Designing a minibinder against a Chloroflexota cyclic nucleotide-binding domain-containing protein

Target sequence: METLEPILTKHPFFAGLEKHYLELLTGCASNERYDAGEYLFREGDVASKFFIIRHGRVSVEVGVPGGSTILYTHDEGDVVGWSWLFSPYHWHYSGRAMELTRVIALDGVCLRTKCEQDPVLGYEFMKRFSHKMMQSLDFTRIQLLDLYGLHKDEATNR

Starting binder: MTDEEKVIILLEKVLSKSEKEQKEVLNSVIEYTGIKDDTKNFLAGIIYKNMSPKFKLMIVFVIAEELGKIDELMKALAKYELKKLKKKNN

This is the structural model for those sequences.
Amino acid sequence: METLEPILTKHPFFAGLEKHYLELLTGCASNERYDAGEYLFREGDVASKFFIIRHGRVSVEVGVPGGSTILYTHDEGDVVGWSWLFSPYHWHYSGRAMELTRVIALDGVCLRTKCEQDPVLGYEFMKRFSHKMMQSLDFTRIQLLDLYGLHKDEATNR
Amino acid sequence: MTDEEKVIILLEKVLSKSEKEQKEVLNSVIEYTGIKDDTKNFLAGIIYKNMSPKFKLMIVFVIAEELGKIDELMKALAKYELKKLKKKNN
Repeated sequence: METLEPILTKHPFFAGLEKHYLELLTGCASNERYDAGEYLFREGDVASKFFIIRHGRVSVEVGVPGGSTILYTHDEGDVVGWSWLFSPYHWHYSGRAMELTRVIALDGVCLRTKCEQDPVLGYEFMKRFSHKMMQSLDFTRIQLLDLYGLHKDEATNR
Repeated sequence: MTDEEKVIILLEKVLSKSEKEQKEVLNSVIEYTGIKDDTKNFLAGIIYKNMSPKFKLMIVFVIAEELGKIDELMKALAKYELKKLKKKNN
């Protein structure tokens, strides 16, 4: 296999995206491999990449007193790492491979530039981004409600 | 015409405007679409604040489409254009 375009075509995140736009995205793309336990990125580091999971599983983690906690996980056919979109472009959480994980990494500056230059590509990417963000926000909101409910139950059970 | 085609046509029109105009359109669209989920607004507000105006337009138009508010989106843009024309003529 000599190009990344066929790999992007098969990934669910890019379902329905025309070949021309996939070819544009390959200019921002590279293959990367992470063994179980390795970090794709760490909280606080410069966020310059967007990750498309081809195989494996990535945990999203935040630091807490005494260690870290997992907020959620992403599997094959999903994506991770959004802090490259927002100034000051530093990771707000860590991504860690839970098993052997293969990704396509898209350079964040390259990706932003191409989306701003081509409204169709920008629309298509932001459509997929917003759908994933809405799912992620709903997931985080459910977790916050669970914590609030547990806290409330502890007060009531006194 | 599909909702996707409508959104792309509208984006092409507004993304060609000046940054000042893009910010004015953004304000109108947010007001008319009525996105009011407090938790989503809080997290989306942090993300949204730090995006460029072009990305803000892209994501707001896409969210309006996903929420079934294309009619509200089109009305917001029409009212903005009418207001702009009235200023120019008077």

Every structure and every change in binding described here comes from computation, and none has been checked by measurement.

1. What happens with leucine in place of Phe55, in the binder's fifth helix? Predicted binding is essentially unchanged, so the starting design remains the incumbent. Phenylalanine lies against the target's Leu85, Arg112, Cys115 and Glu116. Leucine keeps Arg112 and Glu116 and trades the other two for Met126, which suggests that a sizeable hydrophobic side chain can serve here without an aromatic ring.

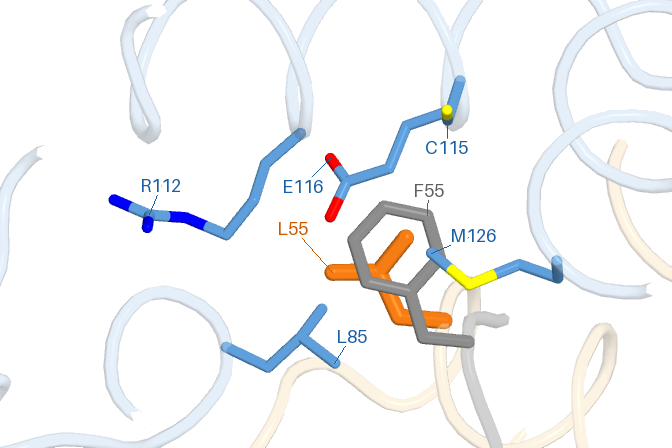
Leucine in place of Phe55 beside the target's Leu85, Arg112, Cys115, Glu116 and Met126, with the old side chain gray, the new one orange and target residues blue. Throughout, dashed lines are the polar contacts of just the one model drawn; the discussion ignores those that don't recur across predictions.

2. What about alanine in place of Glu66, farther along that helix? Affinity is expected to stay about the same, and the mutation is not kept. The glutamate only grazes the target's Lys127, and alanine makes no lasting contact. Opposite charges that scarcely meet apparently contribute little.

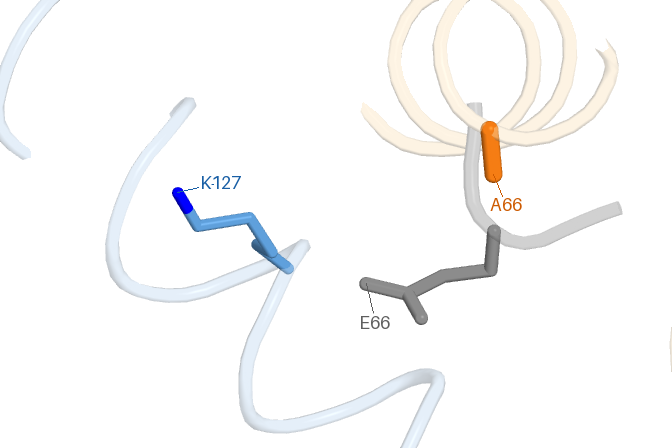
Alanine in place of Glu66, near the target's Lys127.

3. How does a candidate fare with tryptophan in place of Val7 and methionine in place of Ile47? Predicted binding is reduced, and the incumbent stays. Val7, in the first helix, rests on the target's Tyr123, while Ile47, in the fourth, meets its Phe86. The candidate cannot be placed reliably on the target, so its new contacts are unknown. Tryptophan may be too bulky, but either mutation could be responsible.

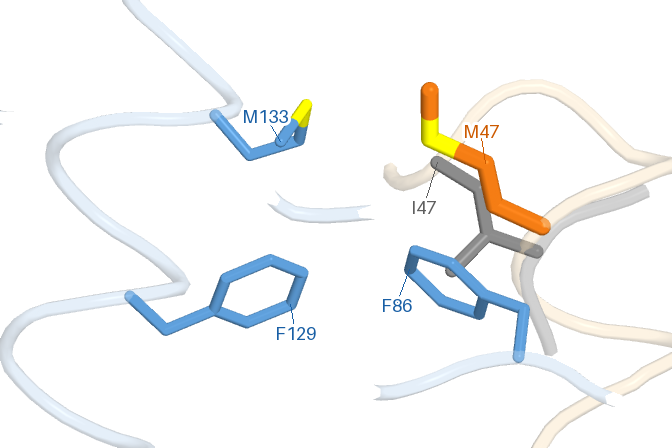
Methionine in place of Ile47, with the target's Phe86, Phe129 and Met133.

4. Suppose methionine in place of Ile47 comes with lysine in place of Leu11? This pair is expected to reduce affinity and is dropped. Leu11 is another first-helix contact for the target's Tyr123, and lysine brings a charge to that hydrophobic packing. With no trustworthy model of the complex, and the methionine never tried alone, the two effects cannot be separated.

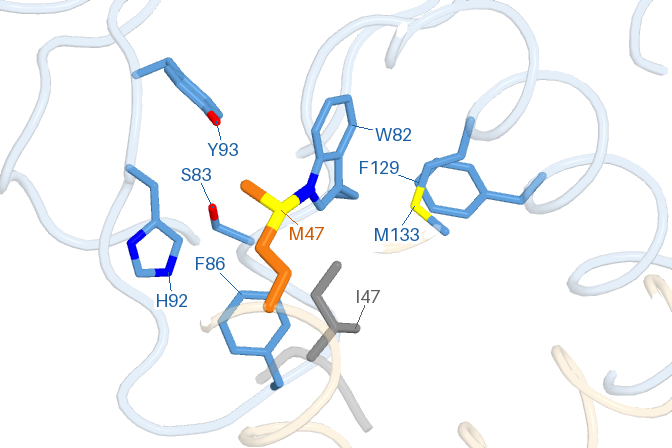
Methionine in place of Ile47, among target residues including Trp82, Phe86, Phe129 and Met133.

5. What does valine in place of Lys40 do? It is expected to reduce affinity, so lysine stays. From a binder loop, Lys40 leans on the target's Met134 and Leu137, presumably through the hydrocarbon part of its side chain. Short, branched valine might lack the reach or suit the loop poorly, though the candidate's position is too uncertain to tell.

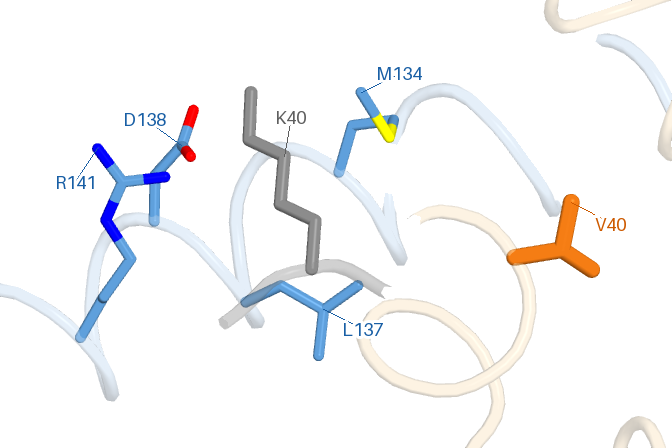
Valine in place of Lys40, overlaid on the earlier design's pose, with the target's Met134, Leu137, Asp138 and Arg141.

6. And arginine in place of Leu11, by itself? Predicted binding is reduced, no convincing binding arrangement emerges, and the incumbent holds. This time the loss belongs to a single mutation. Together with the lysine candidate, it suggests that the spot beside the target's Tyr123 prefers a hydrophobic side chain to a long, positively charged one.

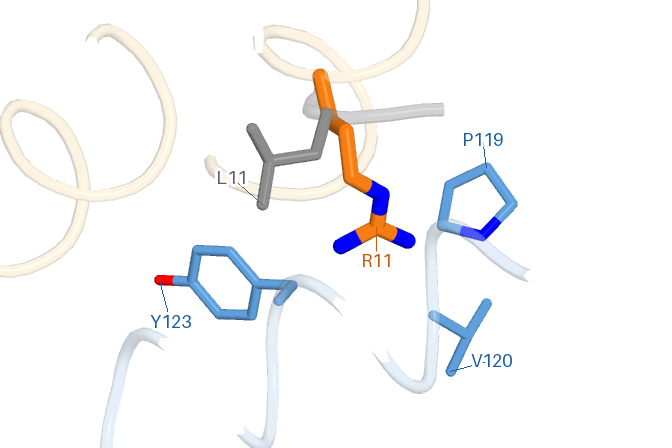
Arginine in place of Leu11, with the target's Pro119, Val120 and Tyr123.

7. What follows from valine in place of Ile70, in the sixth helix? No real change in affinity is expected, and isoleucine is retained. Neither side chain makes a consistent contact with the target, and the binder seems to tolerate being one carbon shorter here.

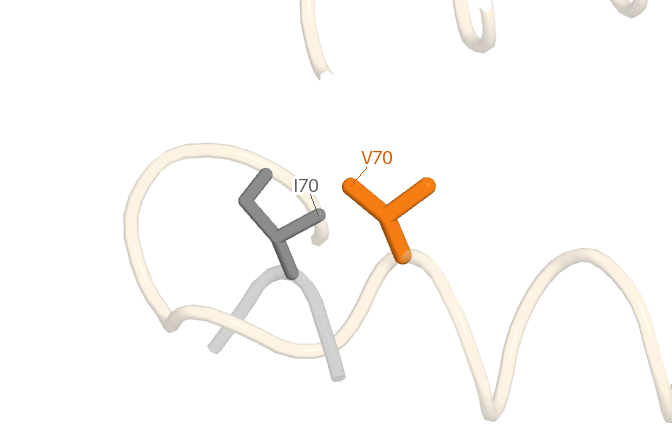
Valine in place of Ile70, with no target residue close enough to show.

8. How does leucine in place of Asn50 compare? Predicted binding is reduced, and the mutation is set aside. Asn50 sits in a binder loop against the target's Phe86, itself a loop residue. Leucine might seem a natural partner for that ring, yet the candidate finds no dependable fit. Asparagine's polar group, or its ease in forming turns, may help shape the binder's loop.

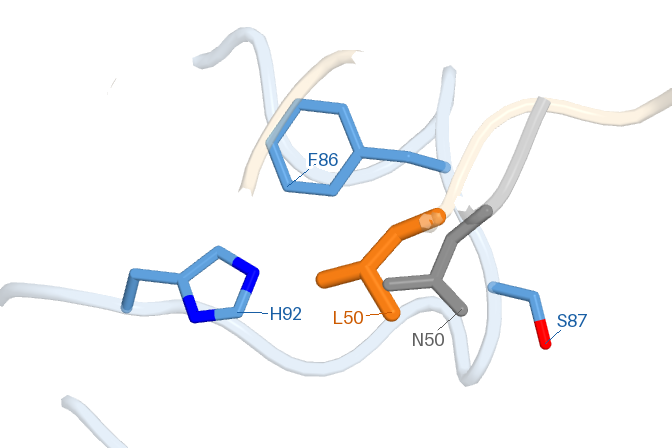
Leucine in place of Asn50, with the target's Phe86, Ser87 and His92.

9. What if leucine goes in place of both Asp37 and Met58? The pair is expected to reduce affinity and is not adopted. Asp37, in the third helix, has no regular target partner, whereas Met58, in the fifth, lies over the target's Gly122 and Met126. Branched leucine may fit there less well than flexible methionine, but the modelled complex is unreliable and neither mutation is isolated.

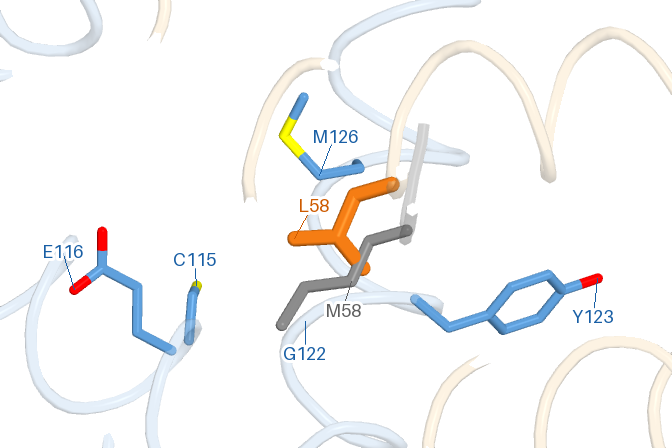
Leucine in place of Met58, with target residues including Gly122, Tyr123 and Met126.

10. What comes of aspartate in place of Glu4 and lysine in place of Glu65? Predicted binding is greatly improved, and this candidate becomes the incumbent. In the first helix, Asp4 keeps the glutamate's packing on the target's Tyr123 and its salt bridge to Lys127, still near the like-charged Glu124. It also gains a hydrogen bond to Tyr123, while position 65 gives one up, its lysine merely brushing the ring. Elsewhere, the binder's Ile8 picks up the target's Val120, and its Phe42 picks up Met134. The tyrosine may be better served by its new partner, although the credit belongs to the pair.

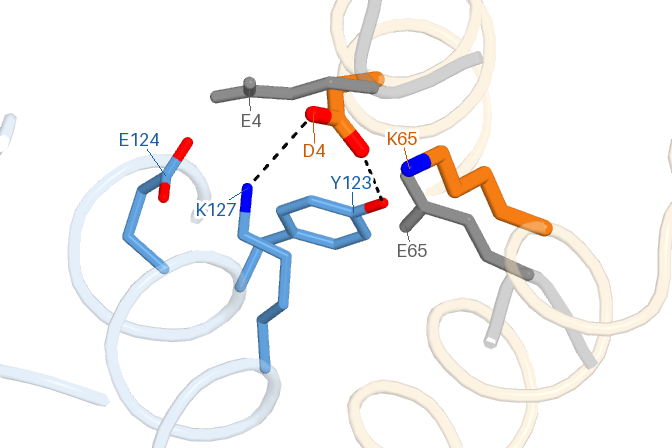
Aspartate in place of Glu4 and lysine in place of Glu65, around the target's Tyr123, Glu124 and Lys127.

11. Where do aspartate in place of Glu12 and glutamine in place of Phe55 lead? Predicted binding is sharply reduced, leaving the incumbent as it is. Glu12 touches the target's Pro119, and Phe55 now engages Met126 along with its original partners. No credible complex is obtained. Since leucine was tolerated at 55, glutamine's polarity is a plausible cause, but shortening the side chain at 12 could also matter.

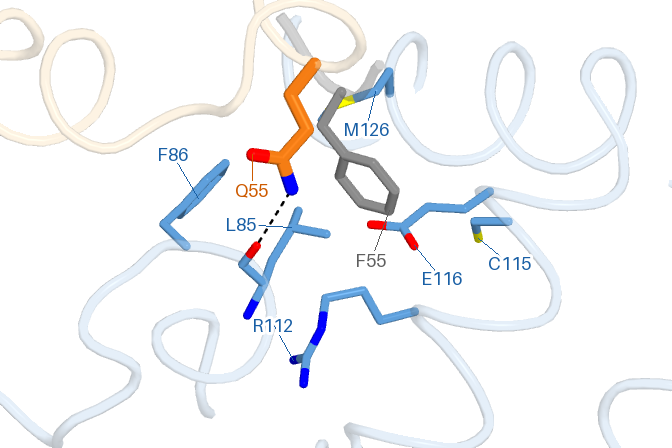
Glutamine in place of Phe55, with the target's Leu85, Phe86, Arg112, Cys115, Glu116 and Met126.

12. What about isoleucine in place of Val7 with alanine in place of Val62? These mutations are expected to enhance affinity, and both are carried forward. Ile7 still rests on the target's Tyr123, while Ala62, in the fifth helix, lets go of Tyr123 and Met126 and keeps Lys127. The target's Phe86 loses the binder's Ile47 and Asn50 but gains Lys49. Asn50 changes how it hydrogen-bonds to the target's Ser87, and the binder's Met51 reaches Leu85. Adding bulk on one side of the tyrosine and removing it on another may let the helices settle better, but neither mutation is tested alone.

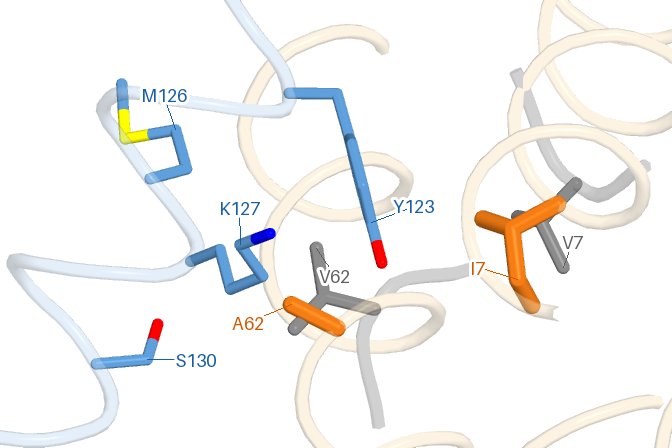
Alanine in place of Val62 and isoleucine in place of Val7, with the target's Tyr123, Met126, Lys127 and Ser130.

13. How do arginine in place of Lys54 and leucine in place of Met58 perform? They are expected to reduce affinity considerably, and neither is kept. Lys54 has only a glancing contact with the target's Glu116, while Met58 covers Gly122 and Met126. The candidate's placement is too doubtful to show new contacts. Both candidates carrying Leu58 lose ground, which casts suspicion on it, though each has another mutation.

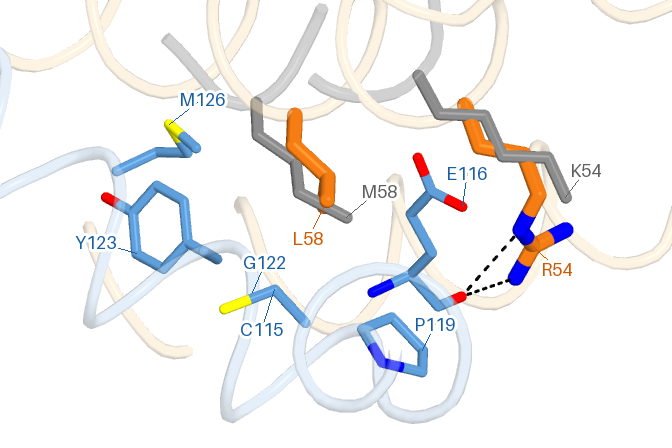
Leucine in place of Met58 and arginine in place of Lys54, with target residues including Glu116, Gly122 and Met126.

14. What is the effect of lysine in place of Tyr48, in the fourth helix? Predicted binding is improved, making this the new incumbent. Neither residue holds a contact with the target, and the only change noted at the interface is that the binder's Met51 leaves the target's Leu85. The contacts do not explain the gain.

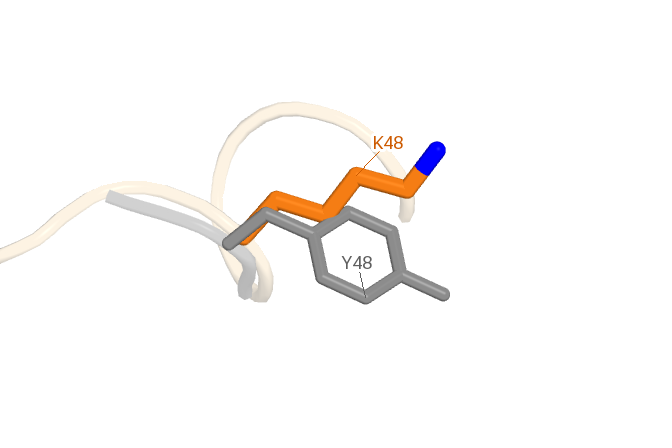
Lysine in place of Tyr48, with no target residue near enough to draw.

15. What happens with leucine in place of Asp38 and threonine in place of Phe55? Predicted binding is much reduced, and the incumbent stands. Position 38, in the third helix, stays clear of the target. Thr55 hydrogen-bonds to the target's Glu116 but gives up the phenylalanine's broad packing. The binder shifts, and its Phe42, Asn50 and Met58 lose contacts with the target's Met134, Ser87 and Tyr123, respectively. One hydrogen bond probably cannot replace a well-filled patch, though Leu38 may share the blame.

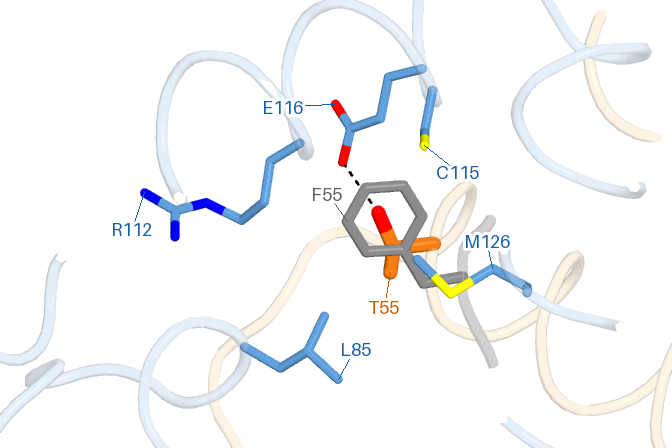
Threonine in place of Phe55, with the target's Leu85, Arg112, Cys115, Glu116 and Met126.

16. And valine in place of Ile46 with serine in place of Met58? This candidate is expected to reduce affinity greatly and is discarded. In the fourth helix, Val46 keeps the target's Phe86 but loses Phe129. Ser58 keeps Gly122 and Tyr123 and hydrogen-bonds to the backbone of Pro119, but no longer reaches Met126. The binder moves, gaining some contacts while its Asp4 stops packing on Tyr123 and its Thr39 leaves Met134. Together, the smaller side chains probably leave the hydrophobic surface underfilled.

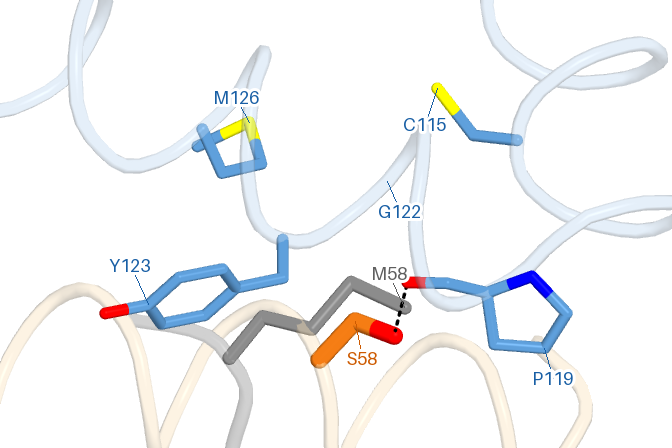
Serine in place of Met58, with the target's Cys115, Pro119, Gly122, Tyr123 and Met126.

The best design overall is candidate 14, which carries Asp4, Ile7, Lys48, Ala62 and Lys65. Its predicted binding is greatly improved over the start, and its interface is modelled with confidence.

Final binder: MTDDEKIIILLEKVLSKSEKEQKEVLNSVIEYTGIKDDTKNFLAGIIKKNMSPKFKLMIVFAIAKELGKIDELMKALAKYELKKLKKKNN

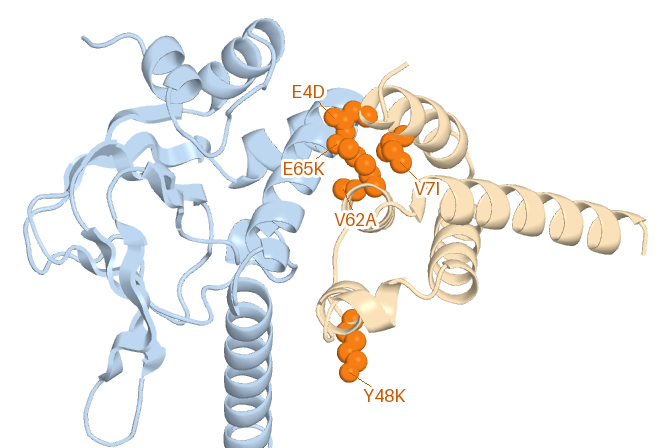
The whole final complex, with the target pale blue, the binder pale orange and side chains that differ from the start as orange spheres.

What, then, does this target want? The predictions favor surrounding its Tyr123 with hydrophobic side chains at binder positions 7, 8 and 11, plus an aspartate at 4 that hydrogen-bonds to the tyrosine and pairs with the target's Lys127. They favor phenylalanine or leucine at 55, against the target's Arg112, Glu116 and Met126, and methionine at 58, over Gly122 and Met126. The binder's Phe42, Ile46 and Ile59 cover the hydrophobic stretch formed by the target's Phe86, Phe129, Met133 and Met134. Among polar contacts, the binder's Asn50 hydrogen-bonds to Ser87 and its Ser52 to Glu116. Alanine at 62 and lysine at 65 are favored as members of pairs, and lysine at 48 on its own, without touching the target.

The predictions argue against arginine at 11, valine at 40 and leucine at 50. Less firmly, because these mutations never came alone, they also argue against tryptophan at 7, lysine at 11, methionine at 47, polar residues at 55, and leucine or serine at 58.